# Mutations in a nanobody designed against an Algoriella N-acetyltransferase

The target is a RimJ/RimL family protein N-acetyltransferase from Algoriella.

Target sequence: MHHLKFETERLIIEPMTKEDTDFIYQLVNTEGWLKNIGDRKVNTKEDATAYIKKIVNNSNYTYLVFKQKENQQPLGLVTLIKRDYLEDYDIGFAILPEFEKKGFAYEASKKLMEIIETENICTKVFAITLPENTPSILLIKKLGLTYVNEIHEDNETLSVYQKVF

Starting nanobody, numbered sequentially: QVKLEESGGGLVQAGGSLRLSCAASGRTISTFESGWFRQTPGKERELVAAILQNVGITHYADSVKGRFTISRDNAKSTVYLQMNSLKPEDTAVYYCAATDASTFDEYWGPGTQVTVSS

Backbone model:
């Protein structure tokens, strides 16, 4: 049932489903994903299907795929994740390398921020990223999030940003 | 076996309100997406409202925006449709639907009649 859908100028944004297996397999194995997000051990298409089912079946995770409106080409993800160590959702984004630096990730993320505010999903939103992930930090700041602190997870230091609505 | 059942339909005067409920019975499922649809005789079933069950993000048909509100009970995979400022054009059989997060199977209720009189 693919009936929940949002549109921007160039994008369609809709919930991730099992039909996104090939795209997810490609996305989670990009150099950017492995470096900045982490290896999800998705080595086969069957692993990608299992990963999708795990995410969709987890009440803390919401993954939305954004696609080019013109041709339905999947480009990336925007995410909302409720983490135990944050009092509210964190927003995330990832995009295939060939579509980087064209404003797509920002366009999709901005739409998600508008939805969160309009529907009162939460009163504040977080973003966490590696301190050296300059492209993500620039996008996070462009969305209006400001630095809060650092945290330690799995022997990594992560920068925390927030926006209060 | 999963069964969905709508309740709260009936006859109401224009300008009135109704609250529909969609209760699940049988096997408990983890619901990914839920929706309300409606159908008038001779027309295709149309989306009224949808919700992503876990996060609560919603989508509405233009004809009902501002008048109808979809909501959910996270503990019971139950959804509601609050229908305010009802118009005769809202007269239809209303169906609830849910998608199982584990299998992506769709389940539908048998429908409930809503009739809005002038």
């Amino acid at each position: 049932m693919h009936h929940l859908k949002f549109e921007t100028e160039r994008l369609i944004i809709e919930p991730m489903t099992k039909e996104d297996t090939d795209f997810i397999y490609q996305l989670v194995n990009t150099e950017g994903w492995l470096k900045n997000i982490g290896d999800r051990k998705v080595n086969t298409k069957e692993d990608a299907t299992a990963y999708i089912k795990k995410i969709v079946n987890n009440s803390n995770y919401t993954y939305l795929v954004f696609k080019q409106k013109e041709n339905q080409q999947p480009l990336g993800l925007v995410t909302l994740i409720k983490r135990d160590y944050l009092e509210d959702y964190d927003i995330g984004f990832a995009i295939l390398p060939e579509f980087e630096k064209k404003g797509f990730a920002y366009e999709a993320s901005k739409k998600l921020m508008e939805i969160i505010e309009t529907e009162n999903i939460c009163t504040k939103v977080f973003a966490i990223t590696l301190p050296e992930n300059t492209p993500s930090i620039l996008l996070i700041k462009k969305l209006g999030l400001t630095y809060v602190n650092e945290i330690h997870e799995d022997n990594e230091t992560l920068s925390v940003y927030q926006k209060v609505f | 076996q999963v069964k969905l059942e709508e309740s709260g339909g009936g006859l109401v005067q224009a300008g009135g309100s109704l609250r529909l409920s969609c209760a699940a019975s049988g096997r408990t499922i983890s619901t990914f997406e839920s929706g309300w649809f409606r159908q008038t005789p001779g027309k295709e079933r149309e989306l009224v409202a949808a919700i992503l069950q876990n996060v609560g993000i919603t989508h509405y048909a233009d004809s009902v925006k501002g008048r109808f509100t979809i909501s959910r009970d996270n503990a019971k995979s139950t959804v509601y449709l609050q229908m305010n400022s009802l118009k005769p054009e809202d007269t239809a059989v209303y169906y609830c639907a849910a998608t199982d997060a584990s299998t992506f199977d769709e389940y539908w209720g048998p429908g409930t009649q809503v009739t809005v009189s002038s």

All structures and effects described here are computed, and none is measured.

## CDR2 and accompanying sites

A50G with V55S is expected to lower affinity for the target. In the starting design, which is the first template, binder Ala50 touches target Leu4 and binder Val55 touches target Thr62. Both mutations remove nonpolar surface, a possible reason why the candidate has no reliable modelled pose.

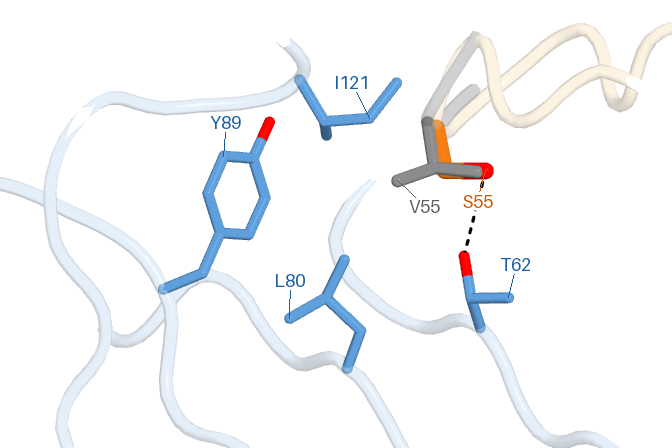
V55S near target Thr62 and Tyr89, with the old side chain gray, the new one orange and target residues blue. These views use one predicted model apiece and draw its polar contacts as dashes; only those that persist from model to model count as bonds in the text.

With E33S and G56Y, the binder's predicted hold loosens sharply. Binder Glu33 lies against target His3 and hydrogen-bonds to the Leu4 backbone, while binder Gly56 grazes target Glu119 and Ile121. A tyrosine may crowd that spot, but the candidate cannot be placed with confidence.

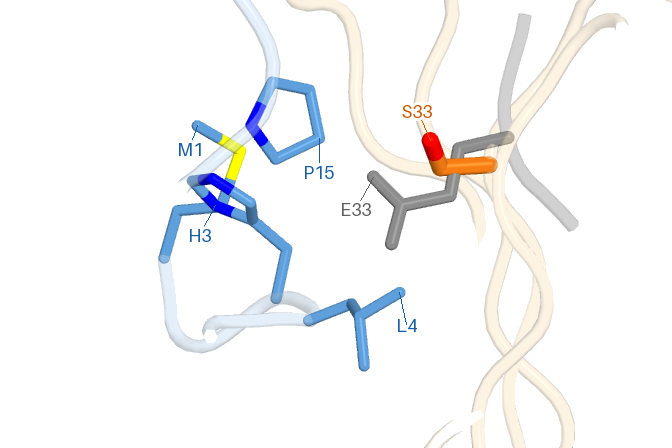
E33S near target His3 and Leu4.

The next candidate carries N54W and I57P, and predicted affinity worsens greatly. Binder Asn54 meets target Ser59, and binder Ile57 rests on a hydrophobic patch of target Phe6, Ile115 and Ile121. No dependable pose emerges, perhaps because of tryptophan's bulk or proline's restricted backbone.

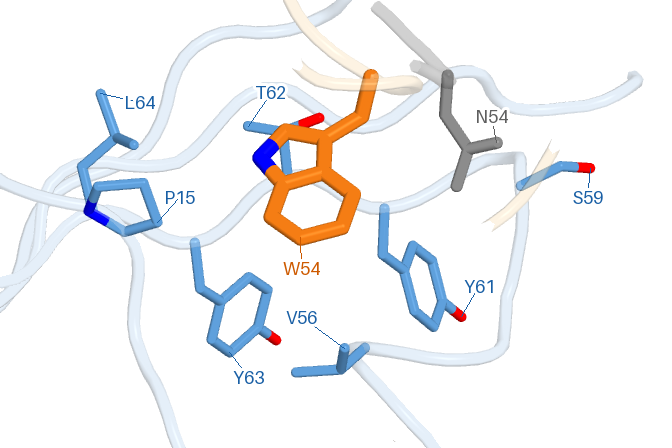
N54W laid onto the template's pose, near target Val56 and Ser59.

N54L with A97V is expected to lower affinity greatly. Leucine removes the polar amide beside target Ser59, whereas binder Ala97 in CDR3 has no steady target contact. The new pose is uncertain, and the two effects cannot be separated.

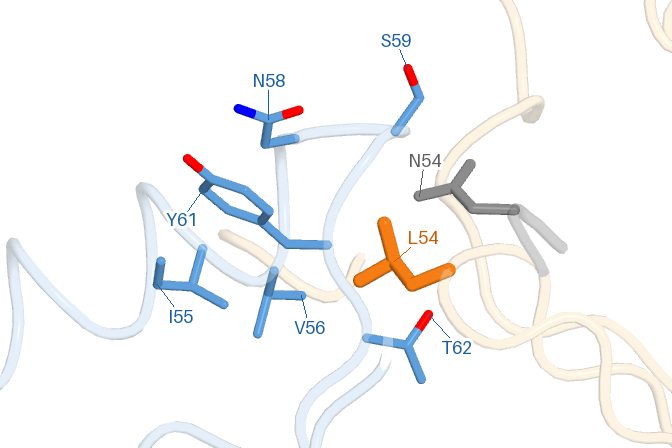
N54L laid onto the template's pose, near target Asn58 and Ser59.

With I57V and S102M, the modelled hold is much looser. Valine offers the target's hydrophobic patch one carbon fewer, and methionine lacks the hydroxyl of binder Ser102, which hydrogen-bonds to target Asn57. Either loss could explain the absence of a credible pose.

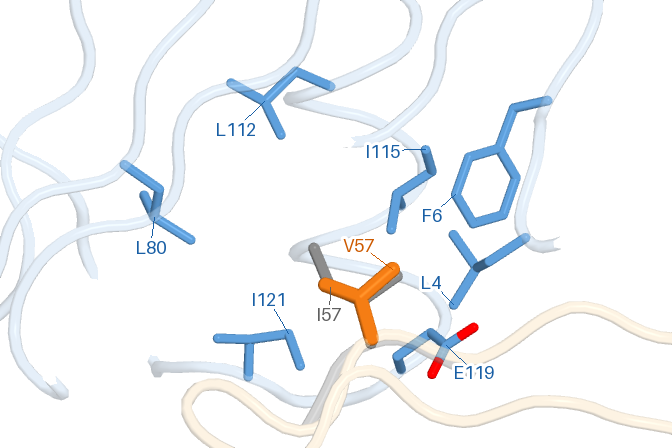
I57V near target Phe6, Ile115 and Ile121.

For F32I with I57Y, computed affinity falls steeply. Binder Phe32 spans target Pro15, Thr17 and Val56, a surface that isoleucine may cover poorly, and tyrosine may be too large for the patch at target Phe6. The pose is too uncertain to support either reading.

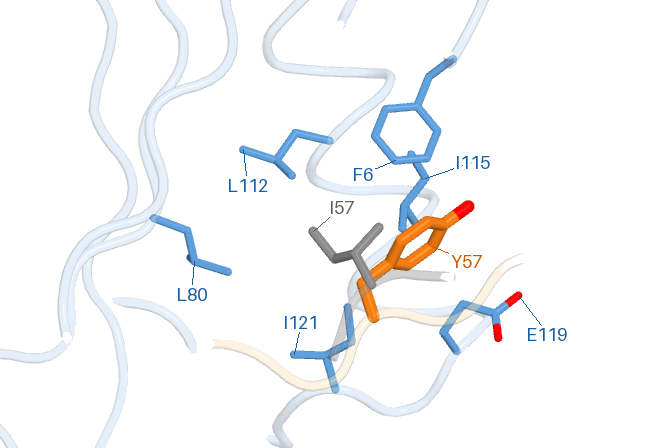
I57Y near target Phe6, Ile115 and Ile121.

## The target's N-terminus

E33A is expected to raise affinity. Binder residue 33 gives up target His3 and the hydrogen bond to Leu4, and touches Met1 instead. Binder Leu52, His59 and Thr99 gain contacts with target Leu4, Phe6 and Met1, respectively. Removing the charged side chain may let this largely nonpolar segment settle against the binder. This candidate becomes the template.

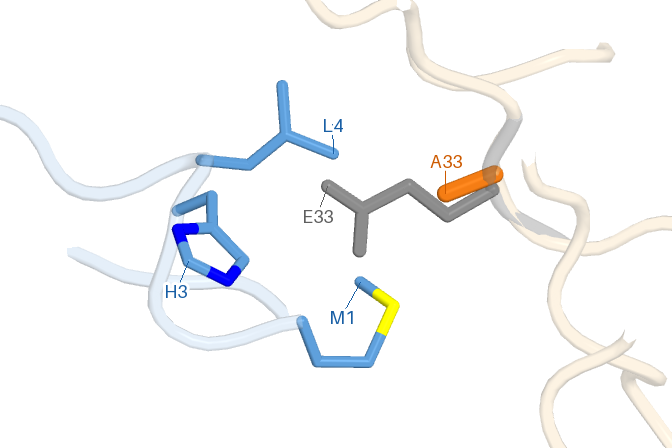
E33A near target Met1, His3 and Leu4.

With T99F, the predicted hold loosens. Both side chains touch target Met1, but binder Phe32 loses target Pro15 and Val56, and binder Ser102 loses its bond to target Asn57. The ring seems to shift the interface, at a cost not repaid by new bonds from binder Asn54 to the backbone of target Asn58 and Tyr61, or by binder Ala101 reaching target Thr17.

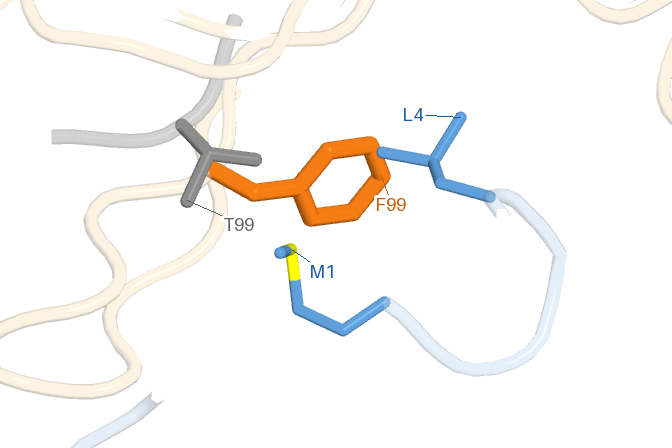
T99F near target Met1 and Leu4.

## Around target Val56 and Glu119

F32N and T58P come next, and predicted affinity is roughly maintained. Binder residue 32 keeps target Val56 but loses Met1 and Pro15. Binder Pro58 rests against target Glu119 without threonine's hydrogen bonds, and binder Ala101 gains target Val56. The contacts do not explain why these losses cost so little, and the template stays as it is.

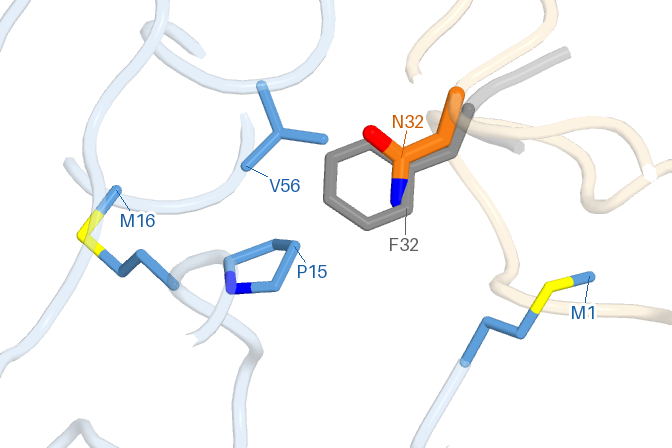
F32N near target Pro15 and Val56.

Q53W with S102D is expected to raise affinity. Binder Asp102 keeps the hydrogen bond to target Asn57 and adds one through its own backbone to target Lys53, whose positive charge may also suit the carboxylate. Binder Asn54 gains a bond to the target Asn58 backbone, while binder Thr99 loses target Met1. Binder residue 53 has no steady contact before or after, though an indirect contribution is possible. Both mutations enter the template.

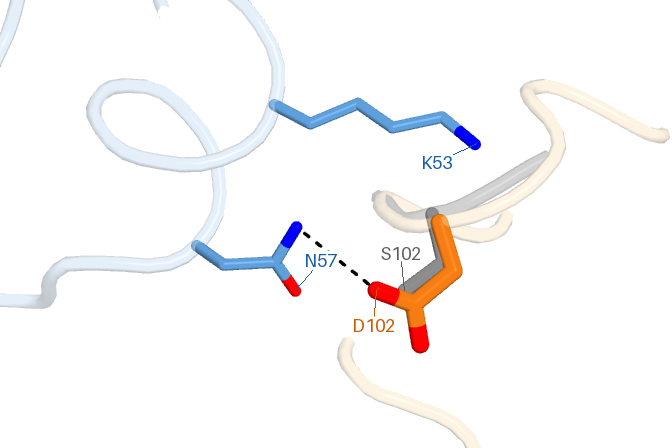
S102D near target Lys53 and Asn57.

## CDR2 around binder Leu52

With L52T and N54D, the modelled hold loosens greatly. Binder Leu52 bridges target Leu4 and Pro15, and binder Asn54 bonds to the backbone of target Val56 and Asn58. Threonine is shorter and more polar, and a carboxylate cannot donate hydrogen bonds, so either may account for the unresolved pose.

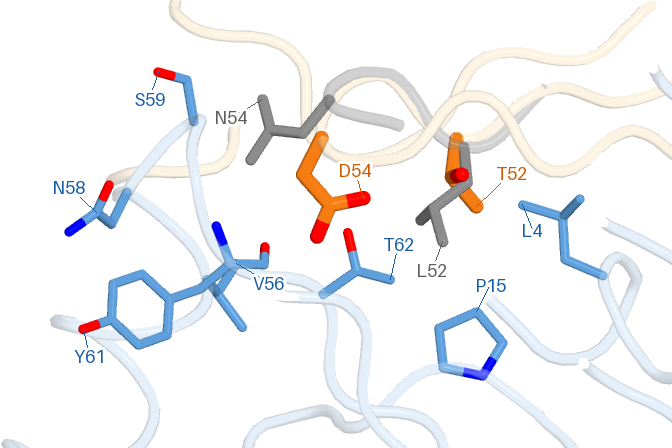
L52T and N54D laid onto the template's pose, near target Leu4, Pro15 and Asn58.

For L52F with I57T, predicted affinity is far worse, and no trustworthy pose results. Phenylalanine may not fit leucine's place between target Leu4 and Pro15, while threonine would bring a hydroxyl to the nonpolar target patch that isoleucine covers.

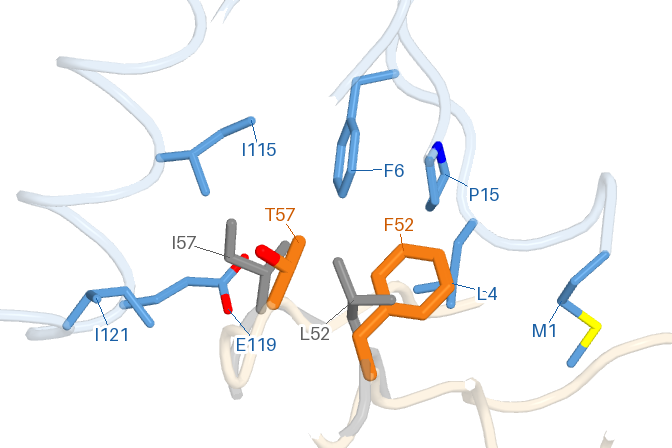
L52F and I57T near target Leu4, Phe6, Pro15 and Ile115.

## CDR1 and the surface around target Pro15

F32W is expected to lower affinity. Tryptophan retains target Pro15 and Val56 but loses Thr17. The larger ring gains no partner, which suggests that it fits this surface less well.

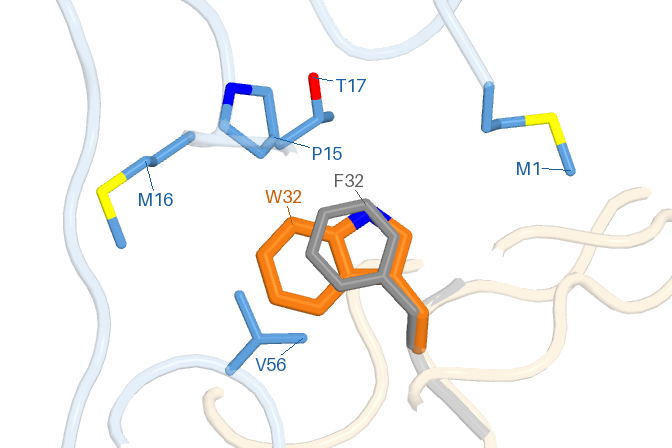
F32W near target Pro15, Thr17 and Val56.

With T31I and F32Y, the predicted hold tightens. Binder Tyr32 keeps target Pro15 and Val56, trades Thr17 for Met1 and Met16, and hydrogen-bonds to the Met16 backbone. Binder Asn54 loses its bond to target Asn58. The added hydroxyl is a plausible source of the gain, since binder residue 31 has no steady contact in either form, but it is not tested alone. Both mutations are carried forward.

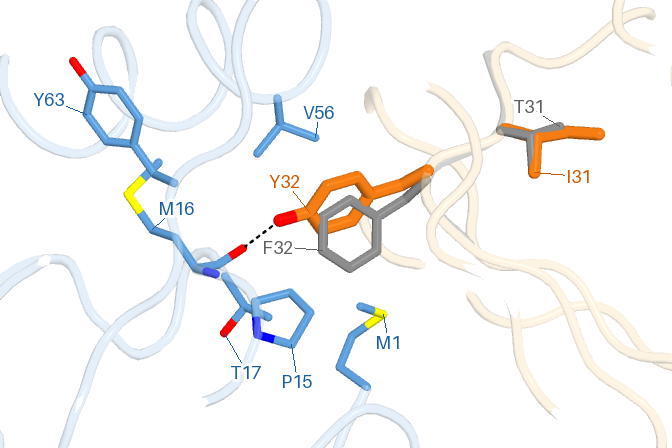
T31I and F32Y, shown with target Pro15, Met16 and Val56.

Y32I is paired with G56N, and computed affinity drops sharply. Binder Ile32 only brushes target Val56 and loses tyrosine's other contacts, while binder Asn56, like glycine, hardly reaches target Glu119 and Ile121. The backbones of binder Thr58 and Ala101 lose their bonds to target Glu119 and Asn57. New bonds from binder Asn54 to the backbone of target Asn58 and Tyr61 apparently do not compensate.

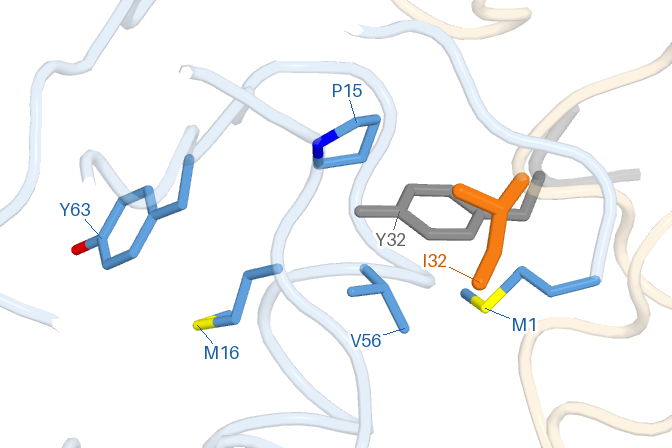
Y32I near target Pro15, Met16 and Val56.

A33M with A50M is expected to leave affinity about intact. Binder residue 33 moves from target Met1 to Leu4 and Pro15, and binder residue 50 adds target Met1 and His3 to its Leu4 contact. Binder Glu106 engages target Met1, but binder Leu52 loses target Leu4. The methionines appear to rearrange the packing without improving it, and neither is kept.

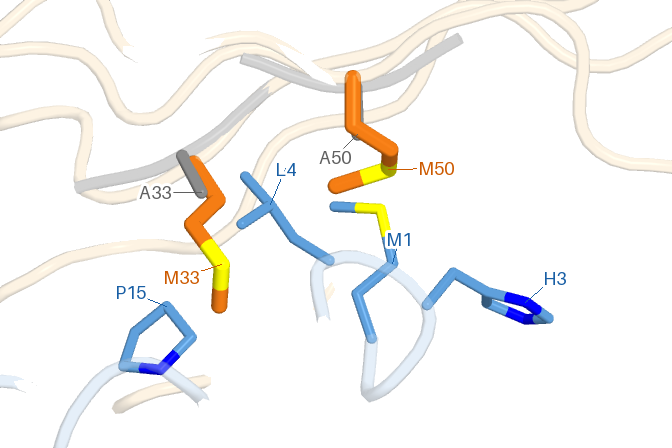
A33M and A50M near target Met1, His3, Leu4 and Pro15.

With Y32E and V55N, the predicted hold is far looser, and the pose is undetermined. Glutamate replaces the ring on target Pro15 and Val56 with a charge, and asparagine replaces the valine on target Thr62 and Tyr89 with an amide. Both probably sacrifice nonpolar packing.

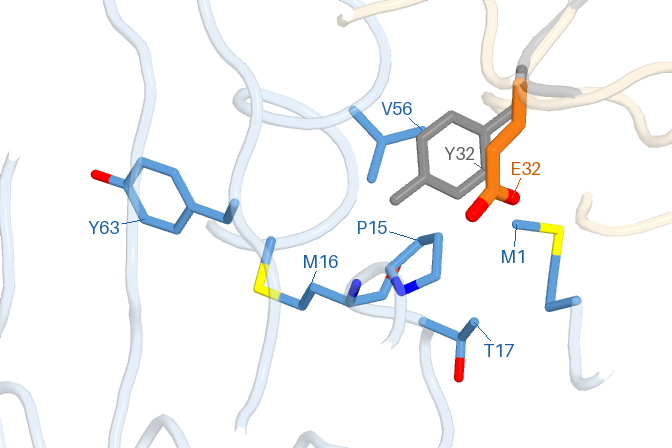
Y32E laid onto the template's pose, near target Pro15, Met16 and Val56.

## The whole interface

The best design carries T31I, F32Y, E33A, Q53W and S102D. It is predicted to bind far better than the starting nanobody, and its interface is modelled with confidence.

Final sequence: QVKLEESGGGLVQAGGSLRLSCAASGRTISIYASGWFRQTPGKERELVAAILWNVGITHYADSVKGRFTISRDNAKSTVYLQMNSLKPEDTAVYYCAATDADTFDEYWGPGTQVTVSS

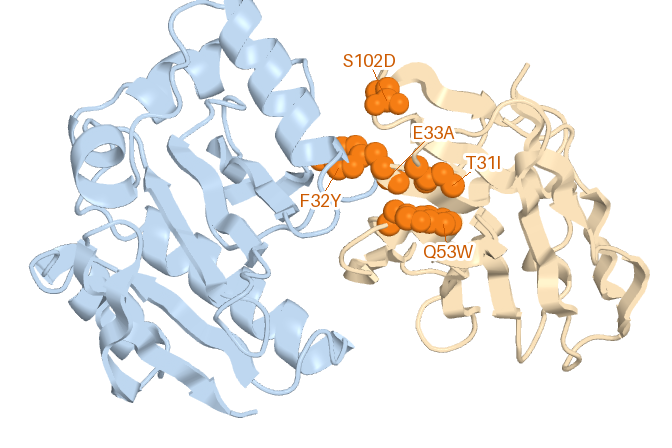
The final complex, with the target pale blue, the binder pale orange and the mutated side chains as orange spheres.

The predictions favor tyrosine at binder position 32, covering target Pro15 and Val56 and bonding to the Met16 backbone. At binder position 33 they favor a nonpolar side chain facing the target's N-terminus, and alanine is enough. Binder Leu52, Val55 and Ile57 supply aliphatic packing, the last on target Phe6, Ile115 and Ile121, while binder Phe104 covers target Thr17, Lys18 and Val56. The favored polar residues are binder Asn54 beside target Ser59 and a hydrogen-bonding partner for target Asn57, such as binder Asp102.

The predictions disfavor tryptophan at binder position 32 and phenylalanine at 99. Every candidate altered at binder position 52 or at 54 to 57 also fares worse, as do those with isoleucine or glutamate at 32, although all of these carry two mutations and neither can be blamed alone.